# Substitutions in a minibinder against an ERCC4 domain-containing protein

The binder covers a mixed surface on its target, an ERCC4 domain-containing protein from Ruminococcus. Several helices form a nonpolar patch bordered by charged side chains, and the target's N-terminal segment runs alongside.

Target sequence: MKTVRCTKLSNNDEKKDFMKKVTILVDTREQQNSHITEVFSNLGIMFKSQKLDFGDYSFIVDGKDFSRSCVVERKADINEVYGNVTSDRERIEKELDTISRNAQQCTFMLEKCSGWEHLKGFELSEMQAGKQGRKVCNIGATVYSTLQAWRCGNRYSFSVEFVPETNRSALKILEVFFWYYHNYKKQTAPRR

Starting binder, 64 residues: MITIEELFKKDGIPEKQIKIALEMIEEAPENDPDMSDEAEQDMIDWIRLLLTANMDKLSSEDSQ

A model of the two together, with the target as the first chain:
């Protein structure tokens, strides 16, 4: 049985206006993301495929394309990030440098991870470790240290958001874009 | 107190979308009994807002 406090509908007209007007841009190279696009469809959020210069997701609202200003970079799990920070490190650092020079906001969205403590303590299963040379590998410690070294002190400019259950990834993306646009409007609003 | 389903029906959200929303809400991250009431309410509020803002795009068979 699922009961909640009876609450009235949100009176935030700004959020409603944004959600009606936004078109989510999905990079043409983004794969295995039906769990995100199906949620957009089910919630009535407009989205389309578009090649992005960087990042996996961005948005258009009121005719303005934010794909070089505000992006989300999706990582499907901790193992993917481990590959990025080890074997793909040079390529990923070049990408982070490009993002840091061009975008005002980059959000690194890590799916299937509940937070920094989960990440820091993550270990490969024995089967996965076997495929990587039969070492017990605390890959989470490596990923944690690298992400903190990259983002703390602004060596590269990005924030980290965790999405433990991937059926909520679309909601996280919308949240990031709404608040970015909210602040964008305040920074560019005519003086009164 | 009312059920989430009853709340969404009061909002006019179509039954199909209510089912989908309940799946997202009930499969909350970690299925954690420690999830705060505030965090859960925020998620419900976001889903409710999204659905009500876009109801005209979420057609139903009886809208014709």
């Amino acid at each position: 049985m699922k009961t909640v406090r009876c609450t009235k509908l949100s009176n935030n007209d700004e959020k409603k206006d944004f959600m009606k007007k936004v078109t989510i841009l999905v990079d043409t190279r983004e794969q295995q993301n039906s769990h995100i696009t199906e949620v957009f469809s089910n919630l009535g959020i407009m989205f389309k495929s578009q090649k992005l210069d960087f990042g996996d997701y961005s948005f258009i609202v009121d005719g303005k394309d934010f794909s070089r200003s505000c992006v989300v970079e999706r990582k499907a799990d901790i193992n993917e990030v481990y590959g990025n920070v080890t074997s793909d490190r040079e390529r990923i650092e070049k990408e982070l440098d490009t993002i840091s020079r061009n975008a005002q906001q980059c959000t690194f969205m890590l799916e299937k991870c509940s937070g920094w403590e989960h990440l820091k303590g993550f270990e490969l299963s024995e089967m996965q470790a076997g495929k990587q040379g039969r070492k017990v590998c605390n890959i989470g410690a490596t990923v944690y240290s690298t992400l903190q070294a990259w983002r703390c002190g602004n060596r590269y400019s990005f924030s980290v958001e965790f999405v433990p259950e991937t059926n909520r990834s679309a909601l996280k993306i919308l949240e990031v874009f709404f608040w970015y646009y909210h602040n964008y409007k305040k920074q560019t609003a005519p003086r009164r | 107190m009312i059920t989430i389903e009853e709340l969404f029906k009061k909002d006019g959200i179509p039954e199909k979308q209510i089912k989908i929303a309940l799946e997202m809400i009930e499969e909350a991250p970690e299925n954690d009994p420690d999830m705060s009431d505030e965090a859960e309410q925020d998620m419900i509020d976001w889903i409710r807002l999204l659905l009500t803002a876009n109801m005209d795009k979420l057609s139903s068979e009886d809208s014709q």

The binder's third helix lies across the patch, near target M19, L43 and L171, while its first residues pair with the backbone of target K2 and V4. All structures and binding effects here come from computation, not experiment. Each trial modifies the best design so far and is compared with it.

## Trial 1: I4A

I4A leaves predicted binding about the same. At the start of the binder's first helix, alanine gives up isoleucine's contact with target V4 but preserves the backbone hydrogen bond to target K2, which may matter more. The starting design stays.

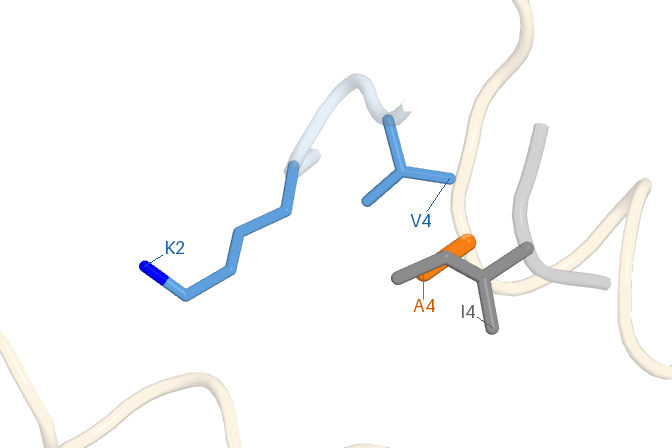
I4A beside target K2 and V4, with the old side chain gray, the new one orange and target residues blue. Here and below, any dashes link polar atoms that lie close in one sampled model; the text counts only contacts that most of the models share.

## Trial 2: M43F

M43F brings a large predicted gain. Methionine in the third helix rests against target R168, whereas phenylalanine reaches both R168 and L171. A rigid, flat ring plausibly fits the arginine's hydrocarbon stem and the neighboring leucine better than a flexible chain does. M43F is carried forward.

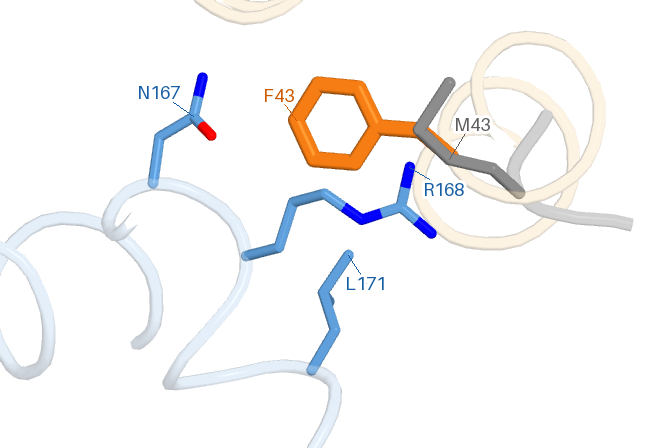
M43F with target N167, R168 and L171.

## Trial 3: N54Y

N54Y is predicted to bind worse. Asparagine, late in the third helix, hydrogen-bonds to the backbone of target L43 and G44. Tyrosine touches both residues without those bonds, and binder K57 loses its bond to the backbone of target K20. The lost polar contacts may explain the decline, and N54 stays.

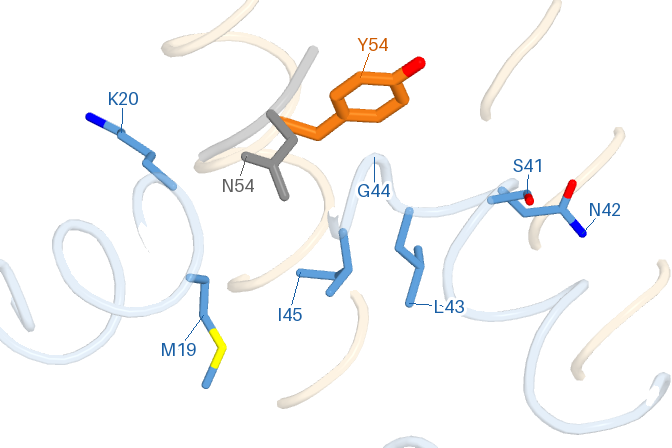
N54Y near target K20, L43 and G44.

## Trial 4: L49P

L49P comes out far behind in the prediction. Leucine in the third helix lies against target K15 and K16. Proline still touches both and adds target N12, but it lacks the backbone NH that a helix needs for hydrogen bonding. Strain in this central helix is a likely cause, and L49 stays.

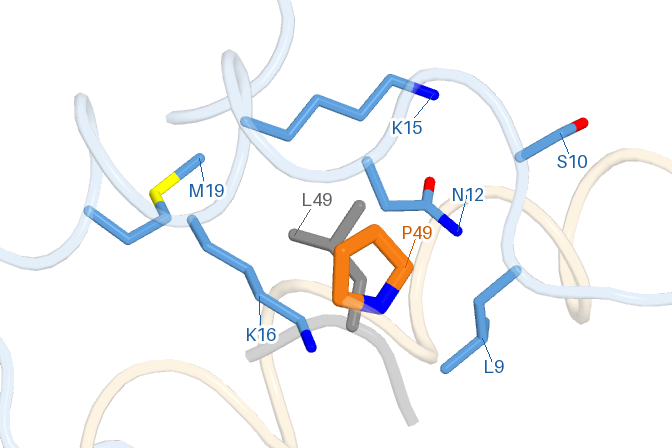
L49P facing target N12, K15 and K16.

## Trial 5: P29F+N54F

P29F+N54F gives a predicted loss. Position 29, in the second helix, trades contact with target E165 for target K2. Phenylalanine at 54 touches target L43 and G44 but cannot supply asparagine's hydrogen bonds. This resembles N54Y, although either substitution could be responsible. Neither is kept.

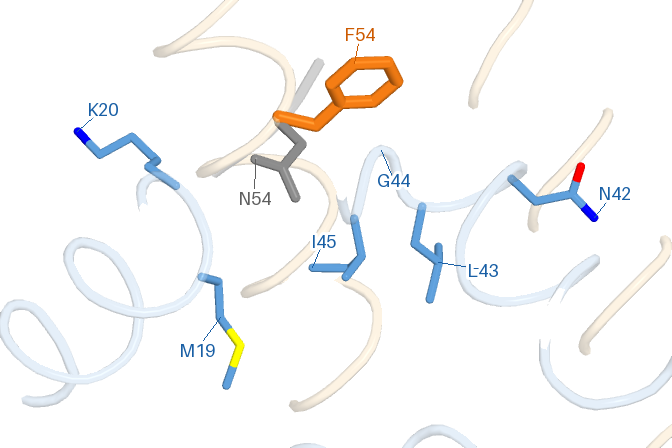
N54F near target L43 and G44.

## Trial 6: M24F

M24F comes out about level in the prediction. The ring, on the second helix, maintains methionine's contacts with target V39 and L43 and adds N42, while its backbone bonds to target N167. Binder I47 meanwhile loses touch with target L43, so gains and losses may cancel. M24 stays.

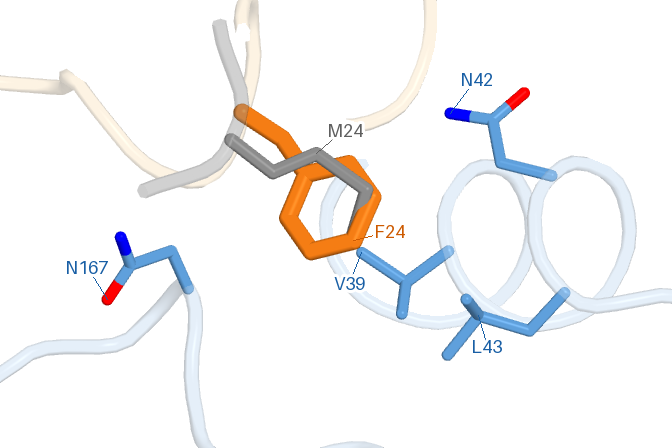
M24F among target V39, N42, L43 and N167.

## Trial 7: N31W

For N31W, the predicted effect is strongly negative. This loop residue moves from touching target K112 to lying against target P164, E165 and R168. Binder M35 loses contact with target R168, and binder W46 with target L171. The bulky indole may disturb a fit that already works, and it is discarded.

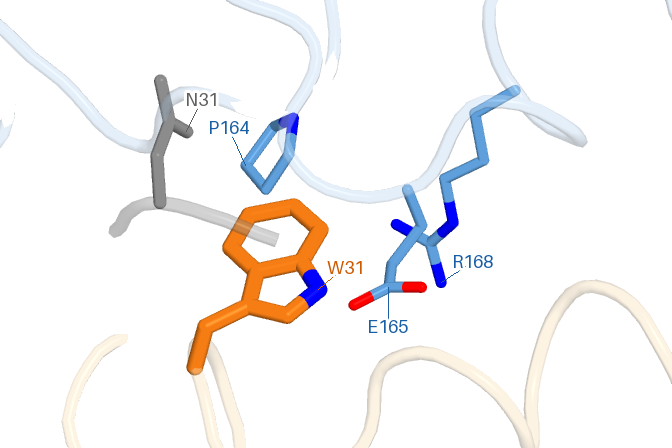
N31W near target P164, E165 and R168, with the old binder laid onto the new pose.

## Trial 8: N54R

N54R is predicted to bind much worse. Arginine hydrogen-bonds to the backbone of target N42 in place of L43 and G44, and binder K57 loses its bond to target G44. A long, charged donor seems a poor stand-in for the compact amide, so N54 remains.

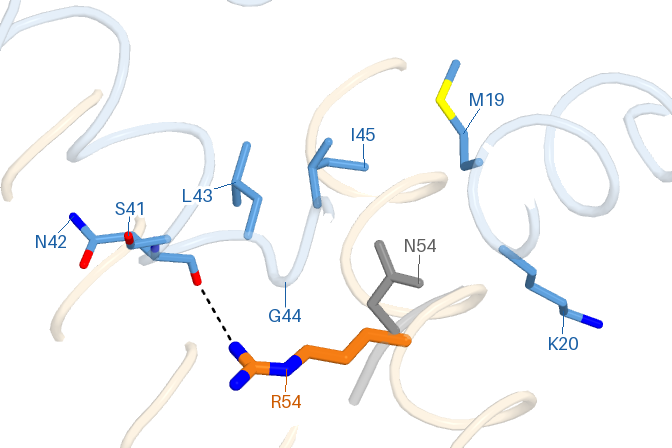
N54R beside target N42, L43 and G44.

## Trial 9: L49V

L49V comes out behind in the prediction. Valine touches target K15 and K16 just as leucine does, so the identity of its partners does not explain the loss. Being shorter and less favorable in a helix, it may cover the lysine stems less well. Leucine is retained.

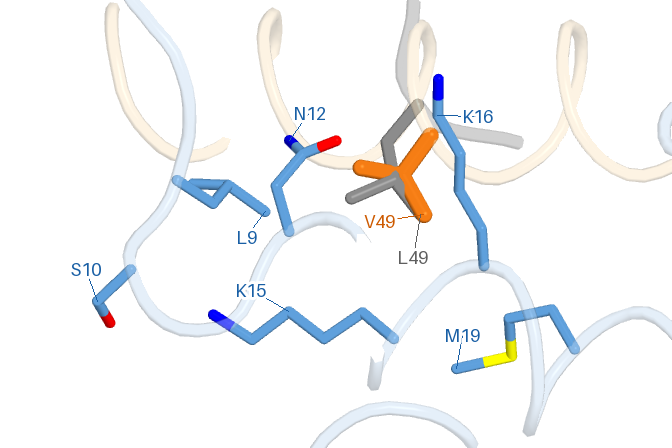
L49V facing target K15 and K16.

## Trial 10: L49E

L49E produces a large predicted loss. Glutamate forms a salt bridge with target K15 and a hydrogen bond to target S10, replacing leucine's nonpolar contact with target K15 and K16. Lysine offers a hydrocarbon stem as well as a charged tip, and covering the stem appears more valuable here. L49 stays.

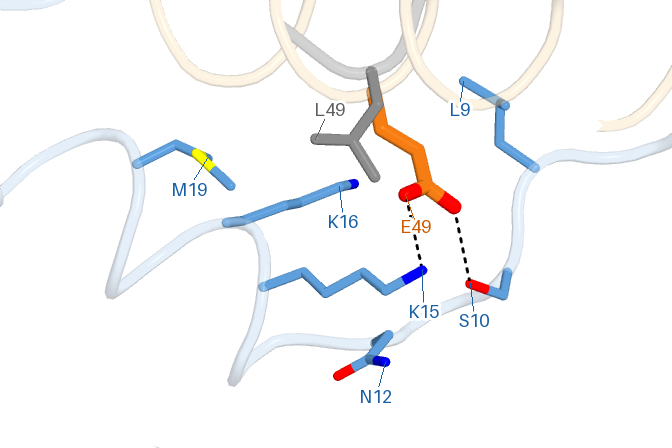
L49E with target S10, K15 and K16.

## Trial 11: A39E

A39E has essentially no predicted effect. Alanine in the third helix hydrogen-bonds through its backbone to target R168, which glutamate only grazes despite its opposite charge. Binder D32 gains a salt bridge to that arginine, but binder I4 loses its backbone bond to target K2, perhaps offsetting the gain. A39 remains.

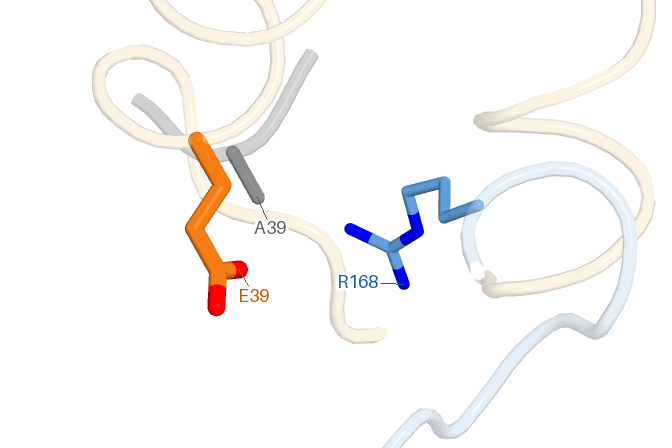
A39E next to target R168.

## Trial 12: L49H

With L49H, the design falls far behind in the prediction. Histidine touches target L9, N12 and K15 but leaves K16. Its polar ring probably matches the lysine stems poorly. Together with proline, valine and glutamate, it suggests that this site favors leucine's combination of reach, nonpolar surface and helix preference. Leucine stays.

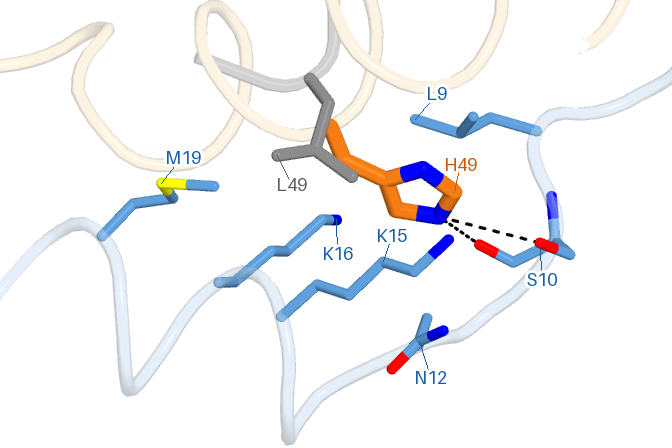
L49H among target L9, N12, K15 and K16.

## Trial 13: L7A+M35Q

L7A+M35Q is predicted to bind far worse. In the first helix, L7 touches target V4, and in a loop, M35 touches target E165 and R168. Neither replacement keeps a consistent contact with the target. Removing nonpolar surface is a plausible cause, but the two effects cannot be separated. Both substitutions are dropped.

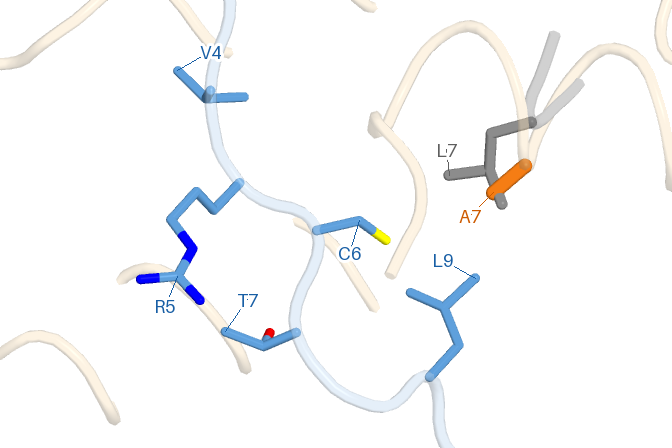
L7A near target V4 and C6.

## Trial 14: I4A+E27Y

The predicted effect of I4A+E27Y is large and negative. Alanine again keeps the backbone bond to target K2, though it loses side-chain contact there. In the second helix, E27 only brushes target N167, whereas tyrosine leans on target E165 and R168, and binder M35 loses contact with that arginine. I4A alone was neutral in the starting design, which casts suspicion on the tyrosine without proving it responsible. Neither is kept.

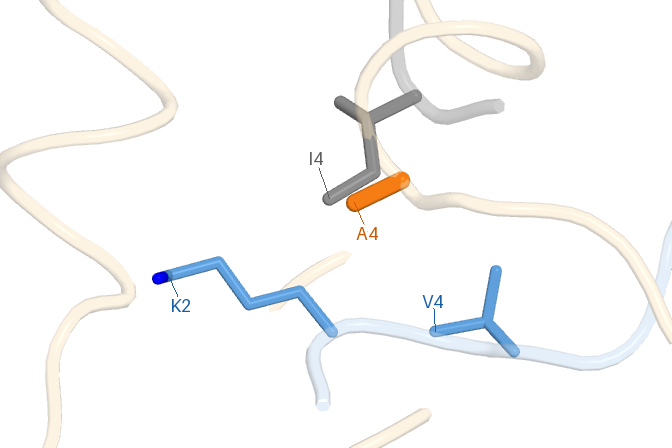
I4A beside target K2 and V4.

## Trial 15: E27R+T52V

E27R+T52V comes out ahead in the prediction. Arginine forms a salt bridge with target E165 and lies along target N167, and neighboring binder A28 gains a backbone hydrogen bond to target R168. Valine in the third helix preserves threonine's contact with target L9, with a methyl in place of the hydroxyl. Charge pairing and a better nonpolar match are both plausible, and neither substitution is tested alone. Both are carried forward alongside M43F.

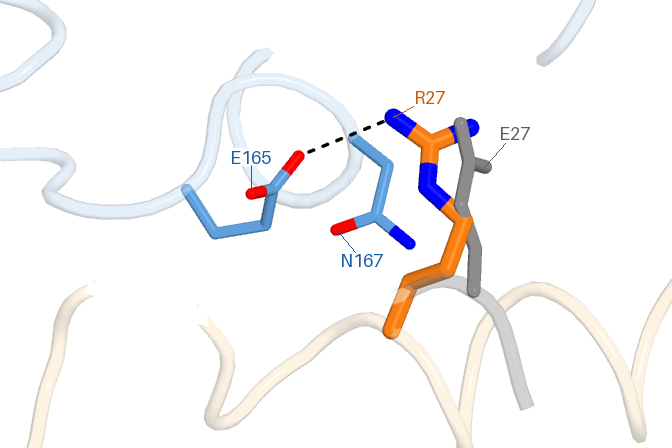
E27R with target E165 and N167.

## Trial 16: A28S+R48F

A28S+R48F leads to a large predicted loss. Serine in the second helix loses alanine's contact and backbone bond with target R168, and binder R27 loses its salt bridge to target E165. Phenylalanine in the third helix touches target L9 and S10 but gives up arginine's hydrogen bond to the backbone of target T7. Either disruption could account for the result, and the pair is discarded.

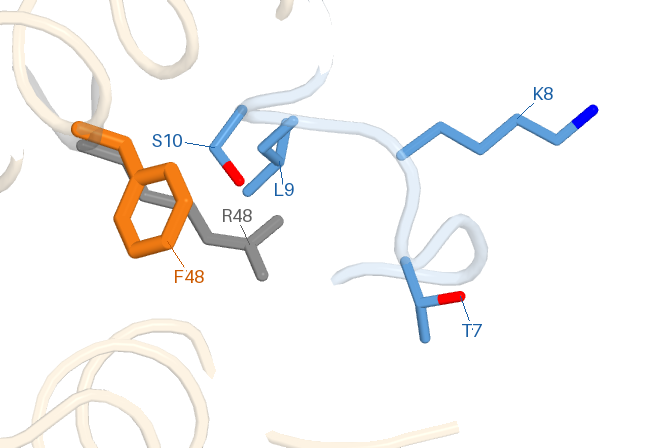
R48F near target T7, L9 and S10.

## Trial 17: N54Y

N54Y, now in the design carrying E27R+T52V, leaves predicted binding about unchanged. Tyrosine again rests on target L43 and G44. Here the asparagine it replaces bonds to the backbone of L43 but not G44, so there may be less to lose than in trial 3. A substitution's effect can depend on the design that receives it. N54 stays.

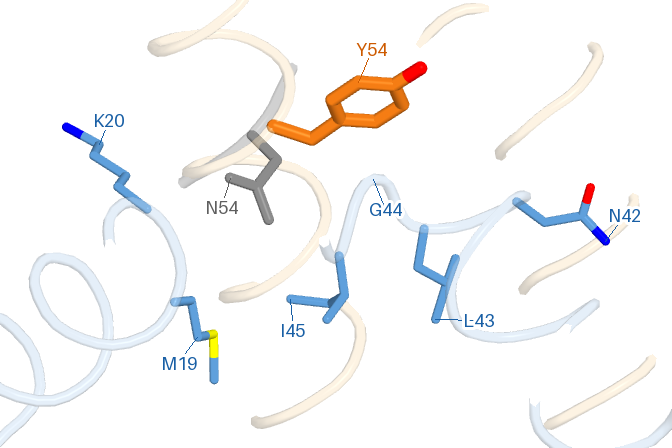
N54Y beside target L43 and G44.

## Trial 18: L50V

L50V is predicted to bind better. Leucine in the third helix touches target M19, L43, I45, L171 and L174, and valine lets go of L171 and L174. Nearby, binder D45 gains a hydrogen bond to target T7, and both D45 and binder W46 reach target L9. The smaller side chain may let the helix settle more comfortably, although the contacts do not establish this. L50V is kept.

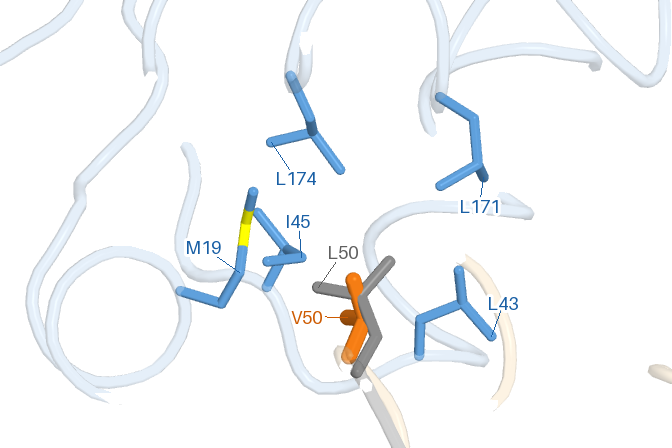
L50V among target M19, L43, I45, L171 and L174.

## The design with E27R+M43F+L50V+T52V

The best design overall carries these four substitutions. It is predicted to bind far better than the starting design, and its interface is modelled with confidence.

Final binder: MITIEELFKKDGIPEKQIKIALEMIERAPENDPDMSDEAEQDFIDWIRLVLVANMDKLSSEDSQ

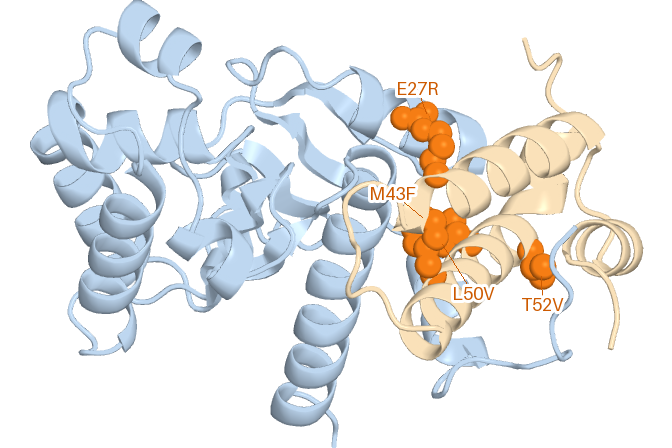
The whole final complex, with the target pale blue, the binder pale orange and the side chains that differ from the start as orange spheres.

## What this target wants from a binder

The predictions favor a third helix with well-fitted nonpolar side chains. Binder position 43 suits phenylalanine, against target R168 and L171, the one large predicted gain. Position 49 needs leucine across target K15 and K16, and position 50 does better with valine than leucine against target M19, L43 and I45. Binder W46, never varied, spans the center of the site, including target M19, L171 and F178.

Around this core, the modelled interface relies on polar contacts. Binder I2 and I4 pair with the target's N-terminal backbone, binder R48 bonds to the backbone of target T7, and the small amide of binder N54 reaches the backbone of target L43 and G44. Arginine at binder position 27, opposite target E165, is favored in combination with valine at 52.

The predictions argue against proline, valine, glutamate or histidine at binder position 49, tryptophan at 31 and arginine at 54, where aromatic rings also bring no gain. They likewise disfavor L7A+M35Q, I4A+E27Y and A28S+R48F as pairs. On this surface, a close fit appears to count for more than added bulk or an opposite charge alone.